Engineer: The target is 3-oxoacyl-ACP synthase from Flavobacteriales: MKNLKDLLFDHCENNINSKLKNYLKIDQELFKSLNEETKSSAGDKHETTRAMIQIEREKNSNRIKEIERLKKNLVLVKSVKPNNLDVKIGSIIFTTTKNYFISISSEIYKSNTNKIYCISPNSPIAKEYLGKKNGDIITFNKVKSRIEKII

The starting nanobody, numbered sequentially like the target, is: QVQLQESGGGLVQPGGSLRLSCAASGDISSIDNVGWYRQAPGHQRELVAVKTKDGITYYTESVKGRFTISRDNARKMVYLQMNSLKPEDTAVYYCNADNFNPSYYYDYVDDYWGQGTQVTVSS

Structure prediction before any mutation:
Amino acid sequence: MKNLKDLLFDHCENNINSKLKNYLKIDQELFKSLNEETKSSAGDKHETTRAMIQIEREKNSNRIKEIERLKKNLVLVKSVKPNNLDVKIGSIIFTTTKNYFISISSEIYKSNTNKIYCISPNSPIAKEYLGKKNGDIITFNKVKSRIEKII
Amino acid sequence: QVQLQESGGGLVQPGGSLRLSCAASGDISSIDNVGWYRQAPGHQRELVAVKTKDGITYYTESVKGRFTISRDNARKMVYLQMNSLKPEDTAVYYCNADNFNPSYYYDYVDDYWGQGTQVTVSS
């Protein structure tokens, strides 16, 4: 039986893999577009179009490199032993307002019993929570929240 | 500053084995993570294996049970033992090191890369 942390890791993994699949598809489409311009090349207009396609391929390649880094980071966060003492990367935080999972930025996790915002440790909200303990009060964007449980 | 150099690549038949080596020019005992990536022609670079200094390992699904990552901090070496090689394993293999540690927050995490070594698996 999977616990909540396993479900959140699966959720984040599925999100990463979906993004990677999409970016790889975009690269294939841009590669096809580049080949079409090369085959029909004539004059400076086609060179400018090819240059624009190559710029987009480089931007997309950088997105893929970021996804690879996030995938490695998620693997390493998953290896961290459970800690309920203070908020760290990999923590699930239950508060009086919103619940958070600090690992990578991802789609909100929704189940019948849980609504959990998946956030990056570098996000402003995560920086407010990192290092805090059960019972601590955090104010963010004028909203006051008390930490009720850390997993 | 750590500089990495891979060796041990080559041509091998399907089912064969290779051992990749990665020599570091600096002290890797303080480096949290060492790893191997690969890039096949026409594909994006992908993570193959990671080993932390605490001994935790990760392998991508396509290599589990066939590949083994190891590190020898005293000799400043990282290894990838590759067994039961398949044509799909054909790629340039890159050694990588970084200091990402989920127990700490960092403003920056530098990483280090080798130049790569070619592995070709064909009959």

Analyst: All structures and binding changes here are computed predictions, not observations.

Engineer: Do glutamate in place of Asp98 and tyrosine in place of Pro102, in the binder's CDR3 loop, strengthen or weaken the complex?

Analyst: They are predicted to weaken it. Neither version docks reliably, so contacts offer no explanation.

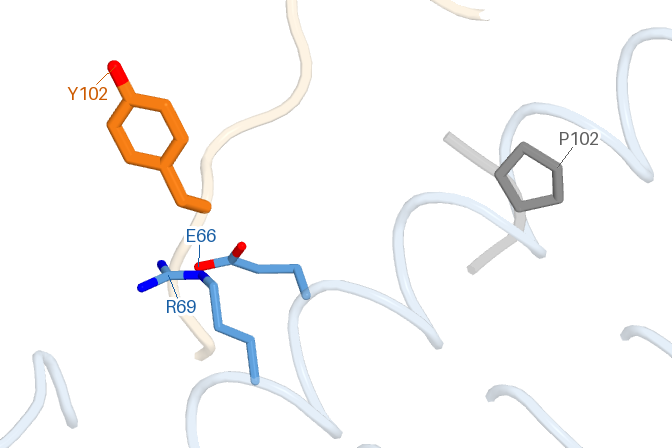
Tyrosine in place of Pro102 near target Glu66 and Arg69, with the old binder overlaid on the new pose (old side chain gray, new orange, target blue). Here and below, any dashes link polar atoms that lie close in one sampled model; only those that persist from model to model count as bonds in the text.

Engineer: Can I order phenylalanine in place of Thr52 and histidine in place of Ile56, in CDR2, without losing binding?

Analyst: No, predicted binding drops. Both add bulky rings, but with the binder's placement still uncertain, the cause is unclear.

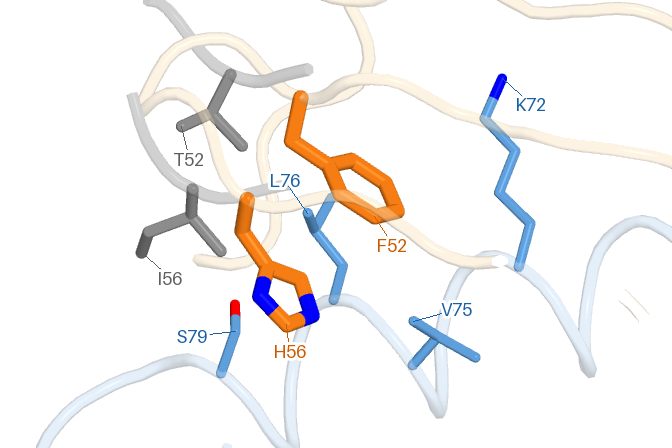
Phenylalanine and histidine in place of Thr52 and Ile56, with target Lys72, Val75, Leu76 and Ser79.

Engineer: Up, down, or flat: binding with valine in place of Asp98?

Analyst: Down, by prediction. A negative charge goes, but no dependable pose shows whether that matters. The starting sequence remains our template.

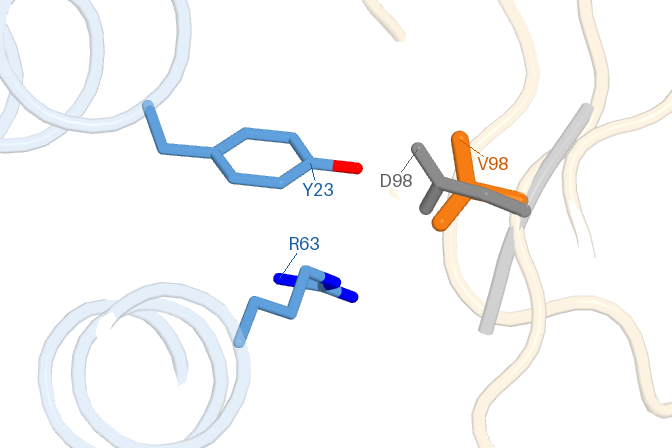
Valine in place of Asp98 near target Tyr23 and Arg63, with the old binder overlaid on the new pose.

Engineer: True or false: valine in place of Tyr104, in CDR3, binds less tightly than the template.

Analyst: False; it is predicted to bind more tightly. The binder now settles into a pose, with valine grazing target Ile89. So faint a contact suggests that shedding the large ring may matter more than adding valine. This design becomes the template.

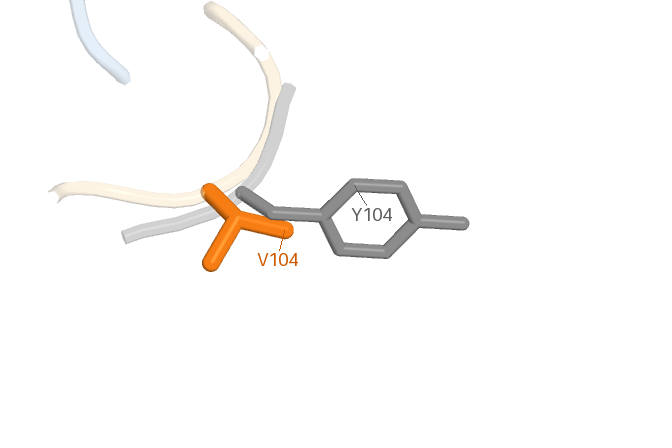
Valine in place of Tyr104.

Engineer: Would glycine in place of neighbouring Ser103 help or hurt?

Analyst: Hurt, the model says. Serine brushes target Lys88, whereas with glycine the pose becomes uncertain. Extra flexibility may be unhelpful while the binder keeps Val104.

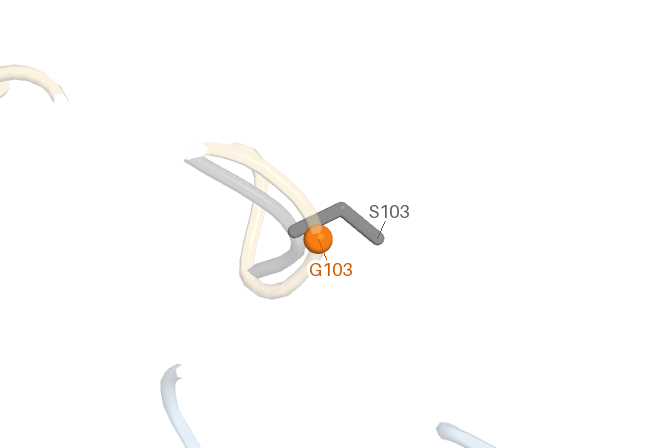
Glycine in place of Ser103.

Engineer: Does glycine in place of Asp54, in CDR2, strengthen or weaken the complex?

Analyst: It weakens the modelled complex. Neither residue touches the target consistently, so contacts don't explain it.

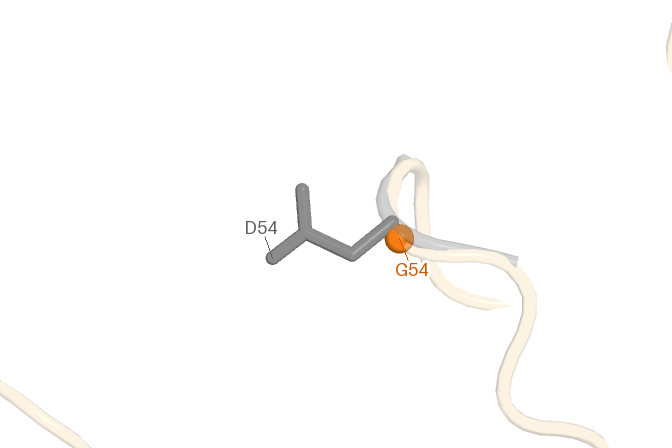
Glycine in place of Asp54.

Engineer: Can I order serine in place of Asn101, in CDR3, without worry?

Analyst: No, binding is expected to fall sharply. Asparagine only skims target Ile89, yet serine leaves no reliable pose. Asparagine may help shape the loop.

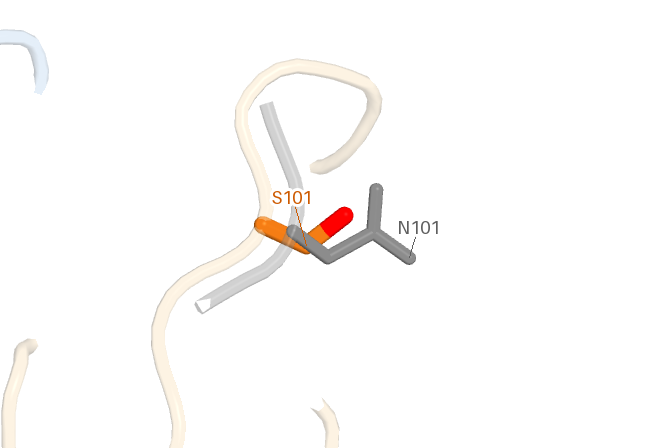
Serine in place of Asn101.

Engineer: Up, down, or flat: glycines in place of both Ser103 and Val104?

Analyst: Up, by a large predicted margin. Light touches on target Lys88 and Ile89 give way to hydrogen bonds from both glycine backbones to the backbone of Ile89, in a target strand. Binder Val50 gains packing against target Leu76, and binder Tyr105 now packs and hydrogen-bonds with target Asp86. Binder Gln44 and Pro102 lose contact with target Leu20 and Val77, respectively.

Without side chains, the loop can probably lie close against the strand. Gly103 alone hurts, so the benefit may come from Gly104 or from the pair. Both carry forward in the new template.

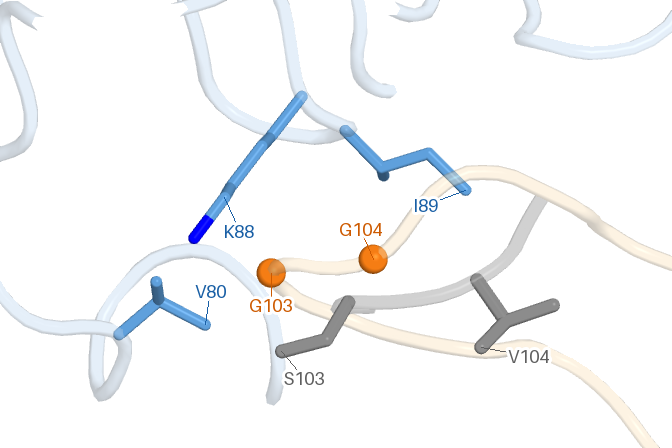
Glycines in place of Ser103 and Val104, with target Val80, Lys88 and Ile89.

Engineer: True or false: tyrosine in place of Asn33, in CDR1, plus leucine in place of Tyr105, in CDR3, loosens binding.

Analyst: True, predicted binding is far weaker, with no trustworthy pose. Asn33 only grazes target Lys72 and Leu76, but Tyr105 rests against target Asp86, Lys88 and Gly131. Leucine cannot reproduce its side-chain hydrogen bonding or flat ring, though either substitution could be responsible.

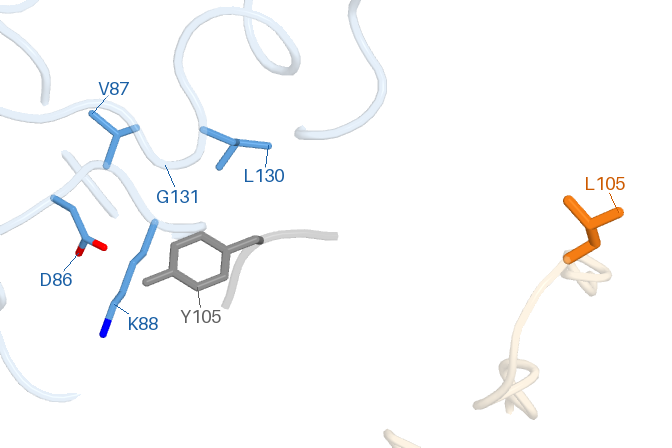
Leucine in place of Tyr105, overlaid on the template's pose, with target Asp86, Val87, Lys88, Leu130 and Gly131.

Engineer: Would histidine in place of Phe100, in CDR3, help or hurt?

Analyst: Hurt badly, by prediction. Phenylalanine nestles against target Asn73, Leu76, Val77 and Ile89, while histidine holds no lasting contact, probably being too polar for this mostly greasy patch. The binder shifts, bringing its Tyr108 against target Arg69, Lys72 and Asn73. Meanwhile, its Arg45 and Pro102 lose their packing against target Glu68 and Leu76, and its Gly103 loses the backbone bond.

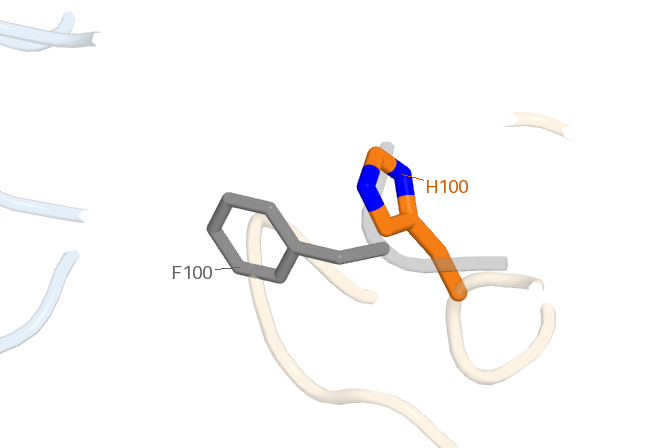
Histidine in place of Phe100, with the old binder overlaid on the new pose.

Engineer: Do isoleucine in place of Asn101 and phenylalanine in place of Asp110, both in CDR3, strengthen or weaken the complex?

Analyst: They weaken it in the model. Position 101 still skims target Ile89, position 110 still has no stable contact, and binder Pro102 regains target Val77. These contacts don't account for the decline.

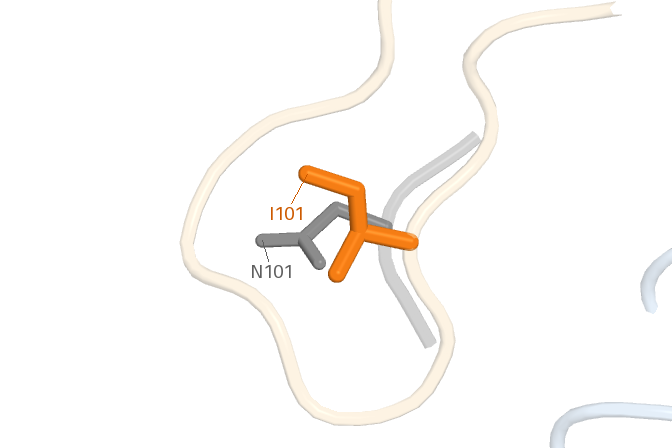
Isoleucine in place of Asn101.

Engineer: Can I order isoleucine in place of Gly103 without losing binding?

Analyst: No, predicted binding drops steeply. Glycine bonds to the backbone of target Ile89, whereas the isoleucine design has no clear pose. A branched side chain plausibly blocks that close approach.

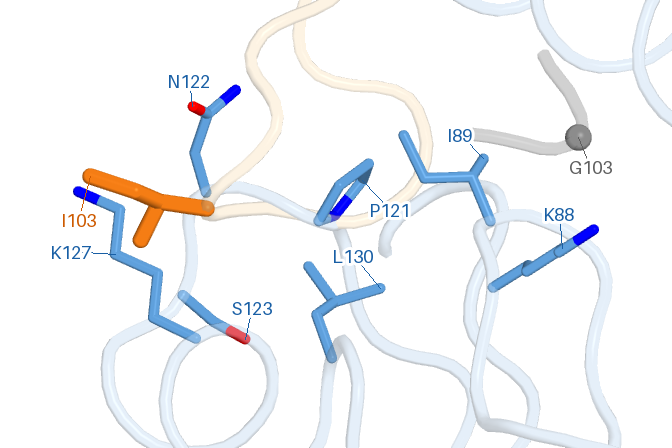
Isoleucine in place of Gly103, overlaid on the template's pose, with target Lys88, Ile89, Pro121, Asn122, Ser123, Lys127 and Leu130.

Engineer: Up, down, or flat: phenylalanine in place of Asn33 with valine in place of Gly103?

Analyst: Far down, as computed, and the docking becomes unreliable. Valine may obstruct the backbone pairing with target Ile89, or phenylalanine may crowd target Lys72 and Leu76, which asparagine just reaches. This design cannot separate the two.

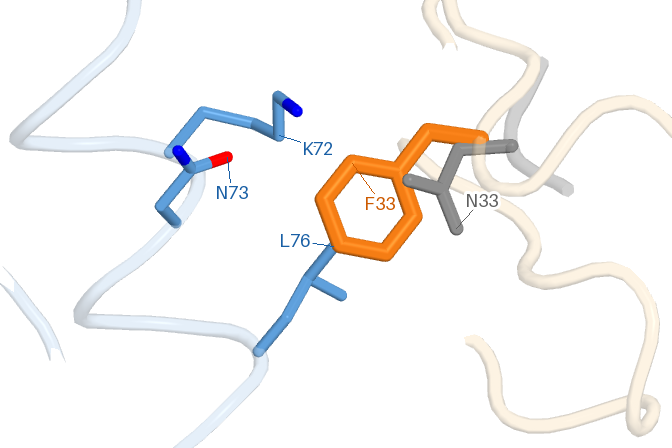
Phenylalanine in place of Asn33, overlaid on the template's pose, with target Lys72, Asn73 and Leu76.

Engineer: True or false: aspartate in place of Pro102 with serine in place of Tyr108, both in CDR3, binds less tightly.

Analyst: True, much less tightly in the prediction. Proline sits against target Leu76 and Val80, while Tyr108 has no regular partner. The binder now docks differently, with aspartate brushing target Ser120, Asn122 and Ser123, and serine brushing target Glu66 and Arg69. A charge probably suits proline's hydrophobic site poorly, though losing the tyrosine may contribute.

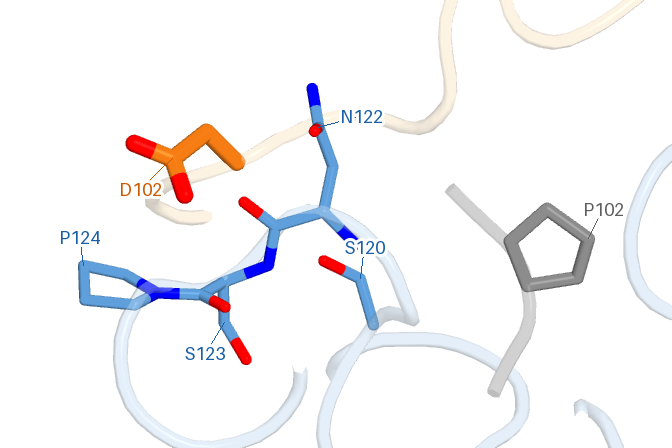
Aspartate in place of Pro102 near target Ser120, Asn122, Ser123 and Pro124, with the old binder overlaid on the new pose.

Engineer: Would glycine in place of Pro102 and aspartate in place of Tyr106, also in CDR3, help or hurt?

Analyst: They are predicted to hurt greatly, leaving no convincing pose. Glycine lacks proline's rigidity and the ring that meets target Leu76 and Val80. Tyr106 only lightly touches target Ile89, but a charge there could also be costly.

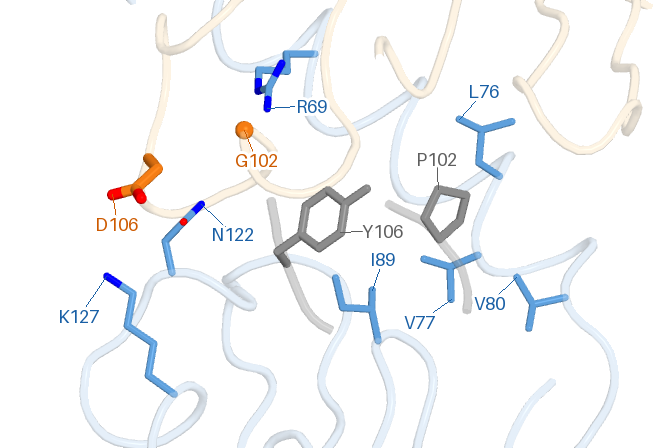
Glycine and aspartate in place of Pro102 and Tyr106, overlaid on the template's pose, with target Arg69, Leu76, Val77, Val80, Ile89, Asn122 and Lys127.

Engineer: Do arginine in place of Asn33 and glutamate in place of Asp98 strengthen or weaken the complex?

Analyst: They greatly weaken the modelled complex, and its pose becomes doubtful. Asp98 forms a salt bridge with target Lys72, which Asn33 also grazes. Arginine might repel that lysine, and glutamate, though still negative, might be too long for the bridge.

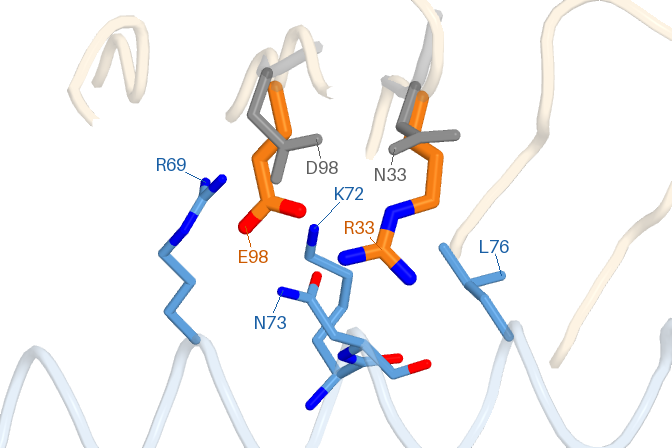
Arginine and glutamate in place of Asn33 and Asp98, overlaid on the template's pose, with target Arg69, Lys72, Asn73 and Leu76.

Engineer: Which design is best overall?

Analyst: The one with glycines in place of the original Ser103 and Tyr104. It has a confidently modelled interface and is predicted to bind far better than the start: QVQLQESGGGLVQPGGSLRLSCAASGDISSIDNVGWYRQAPGHQRELVAVKTKDGITYYTESVKGRFTISRDNARKMVYLQMNSLKPEDTAVYYCNADNFNPGGYYDYVDDYWGQGTQVTVSS

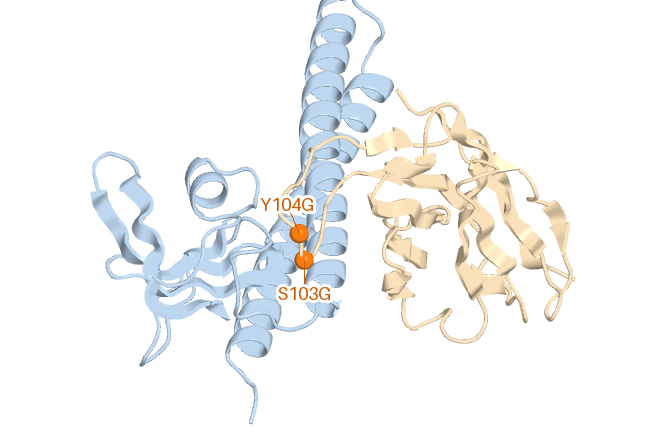
The final complex, with the target pale blue, the binder pale orange and the substituted positions as orange spheres.

Engineer: What does this target want from a binder?

Analyst: The predictions favor a CDR3 whose backbone pairs with target Ile89 through glycines at 103 and 104. Beside them, the binder's nonpolar Phe100 and Pro102 cover the target's helical Leu76, Val77 and Val80, while its Tyr105 offers a ring and a hydrogen bond to target Asp86. Binder Val50, Thr52 and Tyr58 extend the packing over target Leu76 and Val75, and binder Leu47 lies against target Lys72.

Complementary charges surround this core: binder Arg45, Asp98 and Asp107 pair with target Glu68, Lys72 and Arg69, respectively, and Asp107 also hydrogen-bonds to target Asn122.

The predictions argue against branched side chains at binder position 103, a polar ring at 100, and replacing Asn101 or Asp54. Bulk at 33 and losing Pro102 or Tyr105 also look unfavorable, though that evidence comes only from paired substitutions.